Q: The target is an AMIN domain-containing protein from a Vulcanimicrobiota bacterium, possibly a single domain of it.

Target sequence: MAALAGGTATAQQAPSETGTDANGPITILKNMAPETGVEVDLNGQQVDHFRRVAYGDVTGVVHPGLNSLTVRWDQPVQRLDFKVAFAPTRNNFRNVVVVQDDASRDPALRQPGSHTYTFTIPG

Starting minibinder: MIEPMDDNMTPEERREIERRVEEYLRARGMLEGSPLTILGAMKARDGEQPALVFLQNRYFVFSLAEDGSVSIEPLRN

Here is the predicted structure of the unmutated complex.
Amino acid sequence: MAALAGGTATAQQAPSETGTDANGPITILKNMAPETGVEVDLNGQQVDHFRRVAYGDVTGVVHPGLNSLTVRWDQPVQRLDFKVAFAPTRNNFRNVVVVQDDASRDPALRQPGSHTYTFTIPG
Amino acid sequence: MIEPMDDNMTPEERREIERRVEEYLRARGMLEGSPLTILGAMKARDGEQPALVFLQNRYFVFSLAEDGSVSIEPLRN
Repeated sequence: MAALAGGTATAQQAPSETGTDANGPITILKNMAPETGVEVDLNGQQVDHFRRVAYGDVTGVVHPGLNSLTVRWDQPVQRLDFKVAFAPTRNNFRNVVVVQDDASRDPALRQPGSHTYTFTIPG
Repeated sequence: MIEPMDDNMTPEERREIERRVEEYLRARGMLEGSPLTILGAMKARDGEQPALVFLQNRYFVFSLAEDGSVSIEPLRN
């Protein structure tokens, strides 16, 4: 029965057993520049190696308050191009880290190195 | 406070990705009354195009290949 009337989607809202995986806050790490030799740690836990363009869920690794993301590269890299985005409610993402570095502009990328980025998650 | 998720592509490329995602889902009956929101998409040099999608009260990543193949996975850490 398609209920329909005006309310349409609203009334049939079954309680969502799956709501626990989508209705809470979510934090994602998105890499836009693949590299080799990169290790990414968030709050001391390894979360990525930036080997491909990808989205990753880091919700279980971040916490309210101050967070620390460390990117370490053991050989020269061309670009570090990634973001961490936080959504306090469904679909309402905002970037809490934005990194766009290029070896032509930042000599530190032309040799092994690391950088730590801090950010705050409300709540 | 809604941020564009991420774009390293033109608006035309983004619309094409959206079309491909919708076409894929419709052909498989996966859009049955569920809201679909395409939150972002990226273009990789190896031809892979991951797209972040909210569907059926969950987040998914669609991987769209140049050969026309499509795969879908729940978002994972």

All structures and binding changes here come from a model's predictions of each variant's interface, not from measurements.

What does L to D at binder position 52 do?

A: It is predicted to bind far more weakly. L52, on the binder's second strand, rests against target I28 and Y55, and with aspartate the model finds no reliable placement. Burying a charge against that nonpolar surface is probably costly.

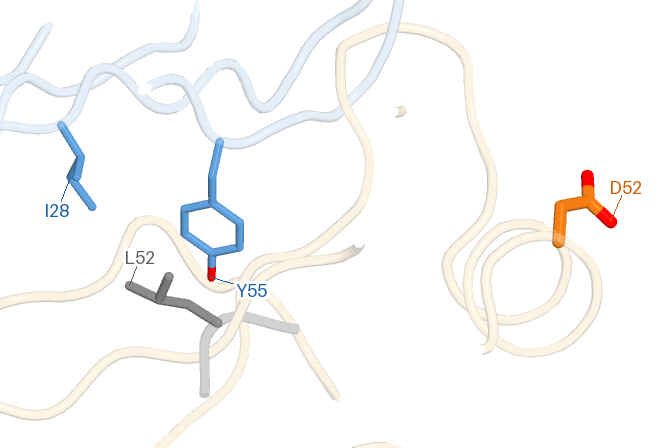
L to D at position 52, overlaid on the earlier pose near I28 and Y55, with the old side chain gray, the new one orange and target residues blue. Each close-up shows one of several predicted models, with close polar atoms joined by dashes; some don't hold up in repeat predictions, and the text doesn't count them.

Q: What about E to Y at position 3 with L to T at position 52?

A: The modelled interface deteriorates sharply. Loop residue E3 normally makes a backbone hydrogen bond with target F93 and touches R94, while threonine offers less nonpolar surface than L52. The variant's placement is uncertain, and neither mutation can be singled out.

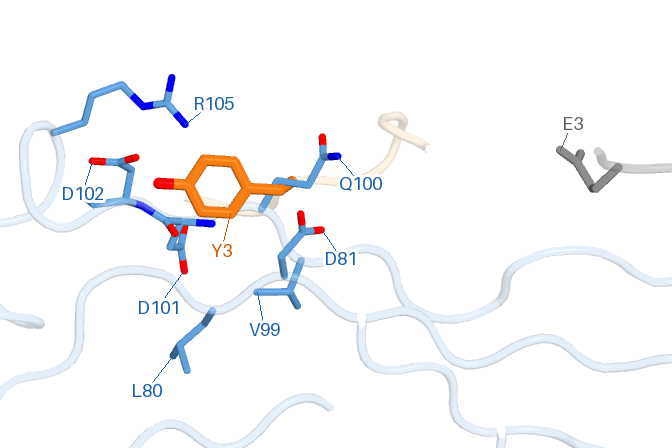
E to Y at position 3, overlaid on the earlier pose, with target D81, V99, D101 and R105.

Q: And M to F at position 5 with Y to R at position 59?

A: The pair scores far below the starting design. In its loop, F5 keeps methionine's contacts with target K30, Y55, A85 and F93 but loses I28. On the third strand, R59 gives up tyrosine's contact with target F93 and hydrogen bonds to N91, bonding instead to the backbone of D21 and G24. These new bonds apparently fail to offset the losses.

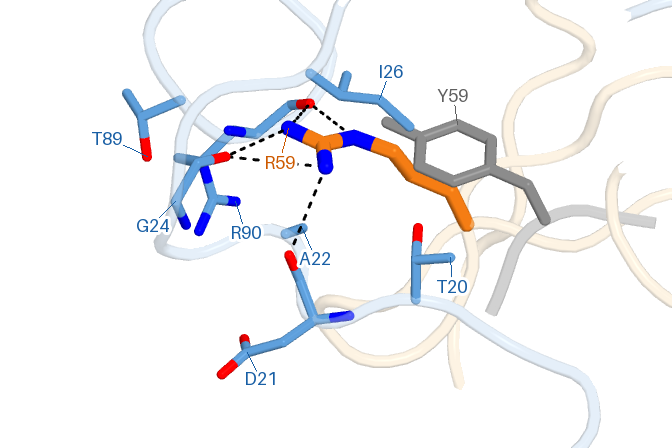
Y to R at position 59, with target D21, A22, G24 and I26.

Q: How does D to Q at position 6 fare with Y to Q at position 59?

A: Binding is predicted to be much weaker, with no dependable placement. Glutamine cannot reproduce the salt bridge from loop residue D6 to target K83, and it lacks the ring that Y59 lays against target I26 and F93. Either loss could matter.

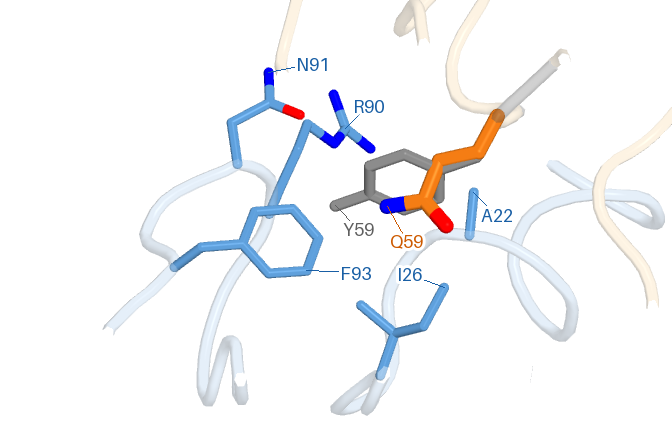
Y to Q at position 59, overlaid on the earlier pose near target I26, N91 and F93.

Q: What comes of P to Q at position 50 and N to R at position 77?

A: The modelled interface improves, making this the working design. On the second strand, Q50 keeps proline's contacts with target V53 and Y55 and adds a hydrogen bond to the A54 backbone. Terminal R77 still touches target D57 and now bonds to the T18 backbone. The binder shifts, so its E3 bonds to target N95 while its N57 loses a bond to R90. The longer polar side chains may help, but their effects cannot be separated.

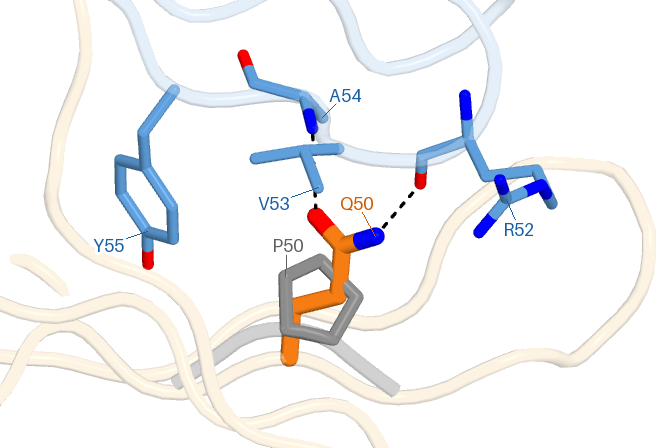
P to Q at position 50, with target V53, A54 and Y55.

Q: Next comes L to W at position 39 with R to Q at position 77.

A: This is predicted to be very harmful. On the first strand, W39 keeps leucine's contacts with target N91 and F93 and adds a hydrogen bond to N91, but Q77 loses the bond to target T18. The binder moves, breaking its E3 backbone bond with target F93. Tryptophan's bulk may contribute to that displacement.

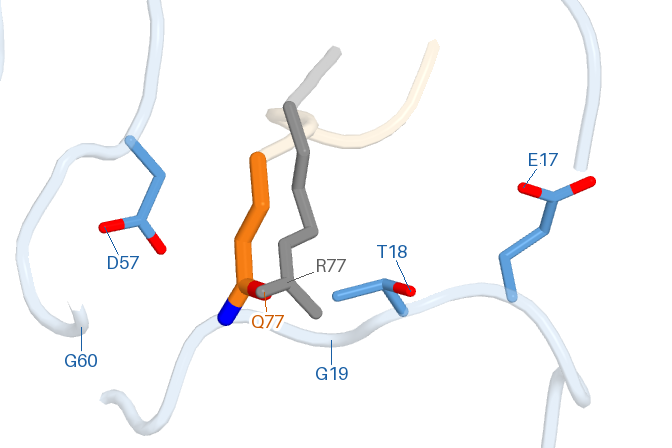
R to Q at position 77, with target T18 and D57.

Q: What about L to Y at position 75?

A: It scores far below the working design, and the model cannot settle on a placement. Loop residue L75 nestles among target I28, Y55, G56 and D57, a site that may be too tight for a rigid aromatic ring.

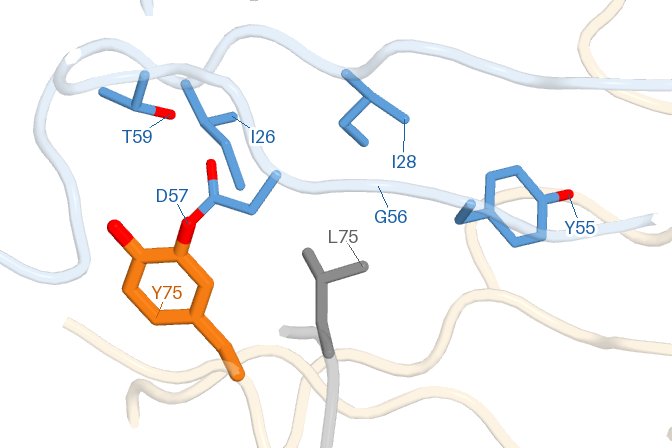
L to Y at position 75, with target I28, Y55, G56 and D57.

Q: And V to A at position 61?

A: The variant is predicted to bind more weakly. Valine, on the third strand, touches target V53 and Y55, whereas alanine only grazes Y55. Removing two methyl groups probably leaves this nonpolar patch underfilled.

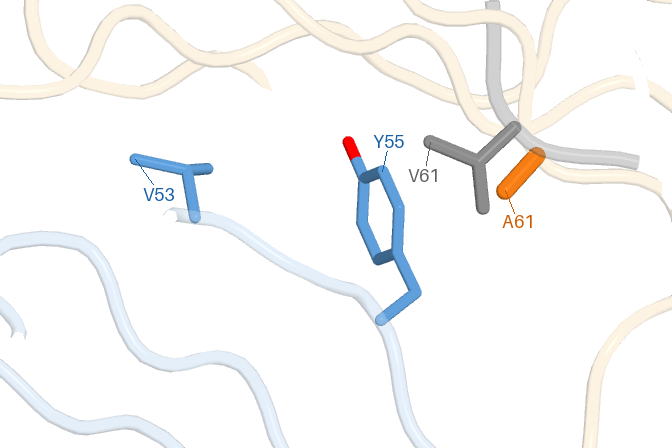
V to A at position 61, with target V53 and Y55.

Q: What happens with D to E at position 7 and V to P at position 61?

A: The modelled interface deteriorates greatly. Loop residue D7 forms salt bridges with target K30 and K83, but glutamate keeps only the latter. P61 makes no lasting target contact, and the binder shifts. Proline lacks a backbone NH and may disturb the strand, though the mutations share responsibility for the result.

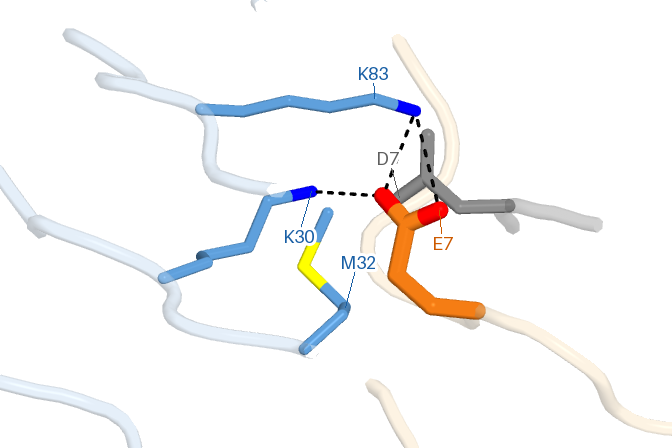
D to E at position 7, with target K30, M32 and K83.

Q: How about E to L at position 3 with D to S at position 7?

A: Together they are predicted to be harmful. L3 loses glutamate's hydrogen bonds with target F93 and N95, S7 loses both salt bridges, and the binder moves. Removing both acids probably loosens this loop's hold on the target.

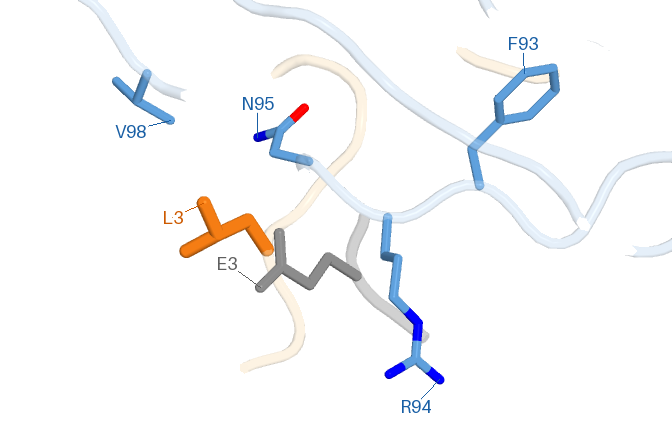
E to L at position 3, with target F93, R94 and N95.

Q: What of R to K at position 45 with R to Q at position 77?

A: This variant scores below the working design. In its loop, K45 keeps the salt bridge to target E35 but loses arginine's backbone hydrogen bond with M32. Q77 loses the bond to target T18 and only brushes D57. Preserving the charge at 45 is not enough here, though either mutation could be responsible.

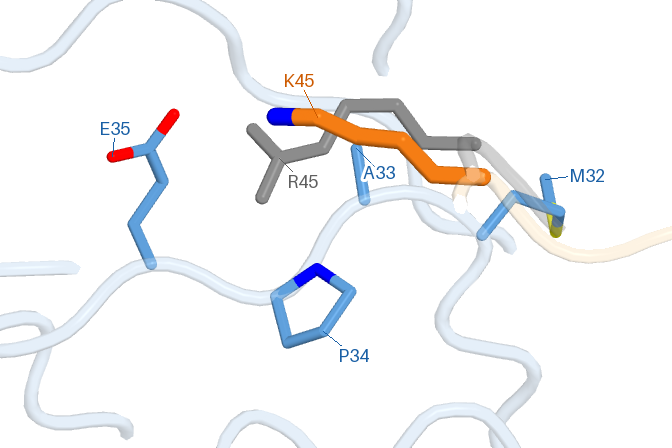
R to K at position 45, with target M32, A33 and E35.

Q: And E to D at position 3 with L to E at position 52?

A: Much weaker binding is predicted, without a trustworthy placement. The shorter D3 may not reach target N95, while E52 puts a charge where leucine meets target I28 and Y55. The result resembles that of aspartate alone at 52.

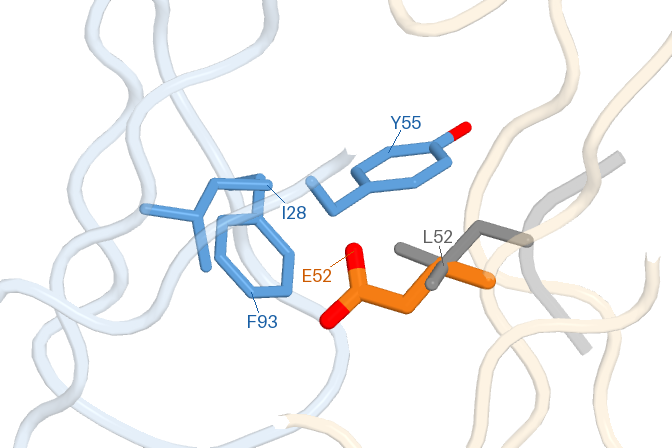
L to E at position 52, with target I28, Y55 and F93.

Q: What does A to M at position 41 do alongside L to M at position 52?

A: The pair scores far below the working design. On the first strand, M41 only skims target Y55, as alanine does. M52 keeps target I28 and Y55 and adds F93, yet the binder's E3 loses its bonds to the backbone of target F93 and N95. The local contacts do not explain so large a drop. Leucine's shape may matter as well as its hydrophobicity, but M41 could also be at fault.

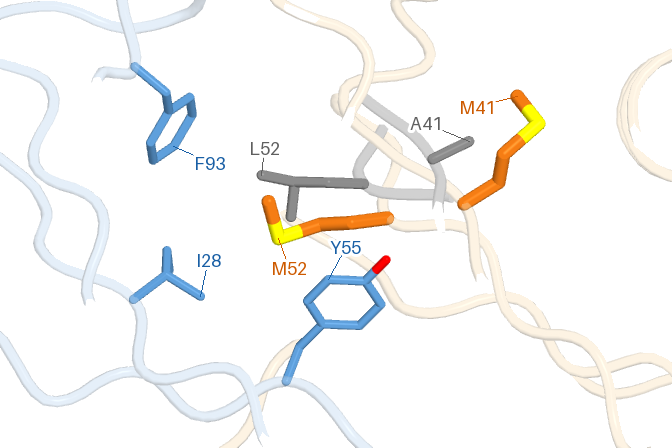
L to M at position 52 and A to M at position 41, with target I28, Y55 and F93.

Q: What about M to Q at position 5?

A: It is predicted to bind more tightly and becomes the working design. Methionine touches target A85 and F93. Glutamine keeps F93 and hydrogen bonds to target K30 and N95. Its amide probably suits these polar neighbors while preserving a similar reach.

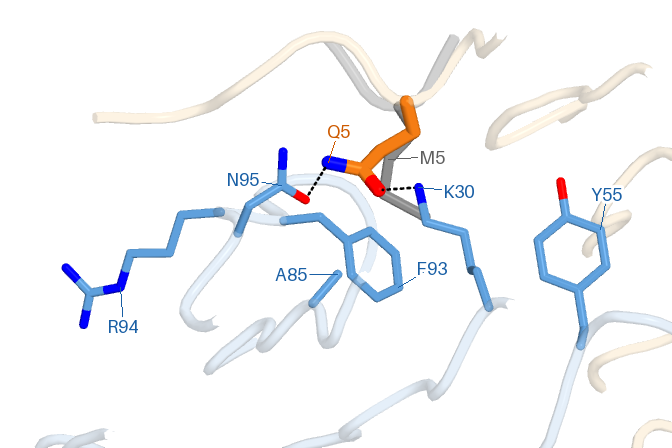
M to Q at position 5, with target K30, A85, F93 and N95.

Q: How do L to A at position 39 and A to S at position 51 fare?

A: They are predicted to be harmless but bring no gain, so neither is kept. A39 retains target F93 and loses N91, which the binder's T37 and F54 now touch, perhaps compensating. On the second strand, S51 has only glancing contact with target Y55, like alanine.

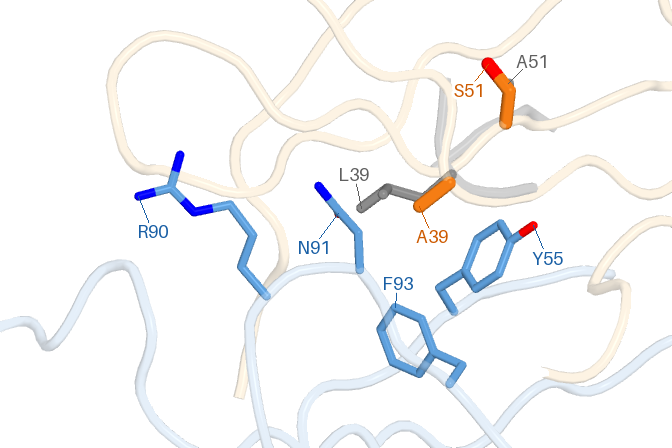
L to A at position 39 and A to S at position 51, with target Y55, N91 and F93.

Q: And M to I at position 42 with Q to N at position 56?

A: The modelled interface is essentially unchanged, and the working design stays. On the first strand, I42 keeps methionine's contacts with target K30, M32 and Y55, losing A54. Another nonpolar side chain seems adequate there. Loop position 56 has no persistent target contact with either residue.

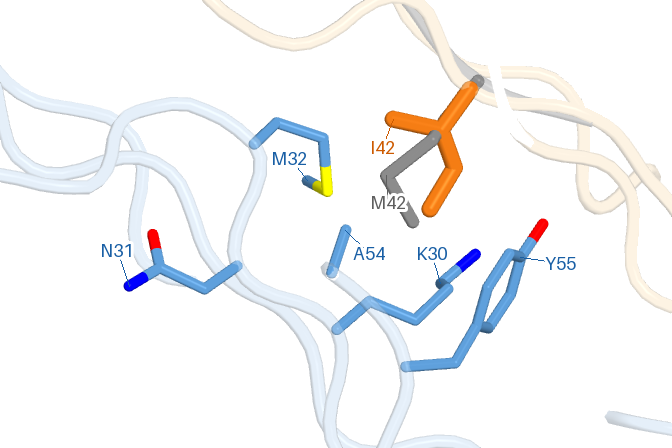
M to I at position 42, with target K30, M32, A54 and Y55.

Q: What follows from A to G at position 44 and Q to Y at position 50?

A: The modelled interface improves, and both mutations are kept. On the first strand, G44 largely gives up alanine's contact with target M32. Y50 touches target V53 but loses glutamine's hydrogen bonds to the R52 and A54 backbone. Meanwhile, binder R45 trades its salt bridge with target E35 for one with D81 and lies against M32, despite approaching positively charged R79. Glycine may allow that rearrangement, but neither mutation is isolated.

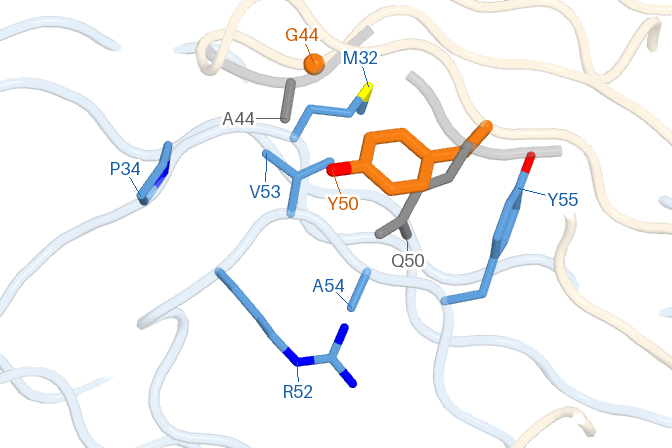
Q to Y at position 50 and A to G at position 44, with target M32, R52, V53 and A54.

Q: Which design is best overall?

A: The one from that last step, which scores far above the start and has a confidently modelled interface. It carries M to Q at position 5, A to G at position 44, P to Y at position 50 and N to R at position 77.

Final sequence: MIEPQDDNMTPEERREIERRVEEYLRARGMLEGSPLTILGAMKGRDGEQYALVFLQNRYFVFSLAEDGSVSIEPLRR

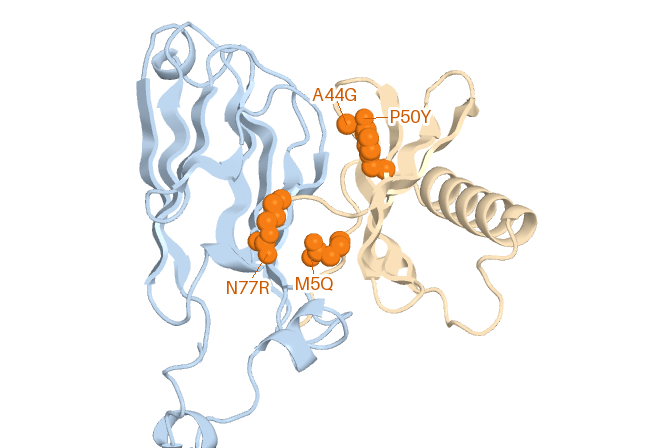
The final complex, with the target pale blue, the binder pale orange and side chains that differ from the start as orange spheres.

Q: What does this target want from a binder?

A: The predictions favor nonpolar side chains around target Y55: leucine at binder positions 52 and 75, valine at 61, and methionine or isoleucine at 42. Around target K30, K83 and N95, they favor polar partners, namely binder E3, Q5 and D7.

With less certainty, since the evidence comes from paired mutations, they favor tyrosine at 59, arginine at 45 and 77, and G44 together with Y50. Positions 39, 51 and 56 appear to tolerate the smaller or similar residues tried with them in the neutral steps.

They argue against charge at 52, a bulky ring at 75, and alanine or proline at 61. Extra contacts alone are no guarantee, as the variants with W39 and M52 add some and still score far lower.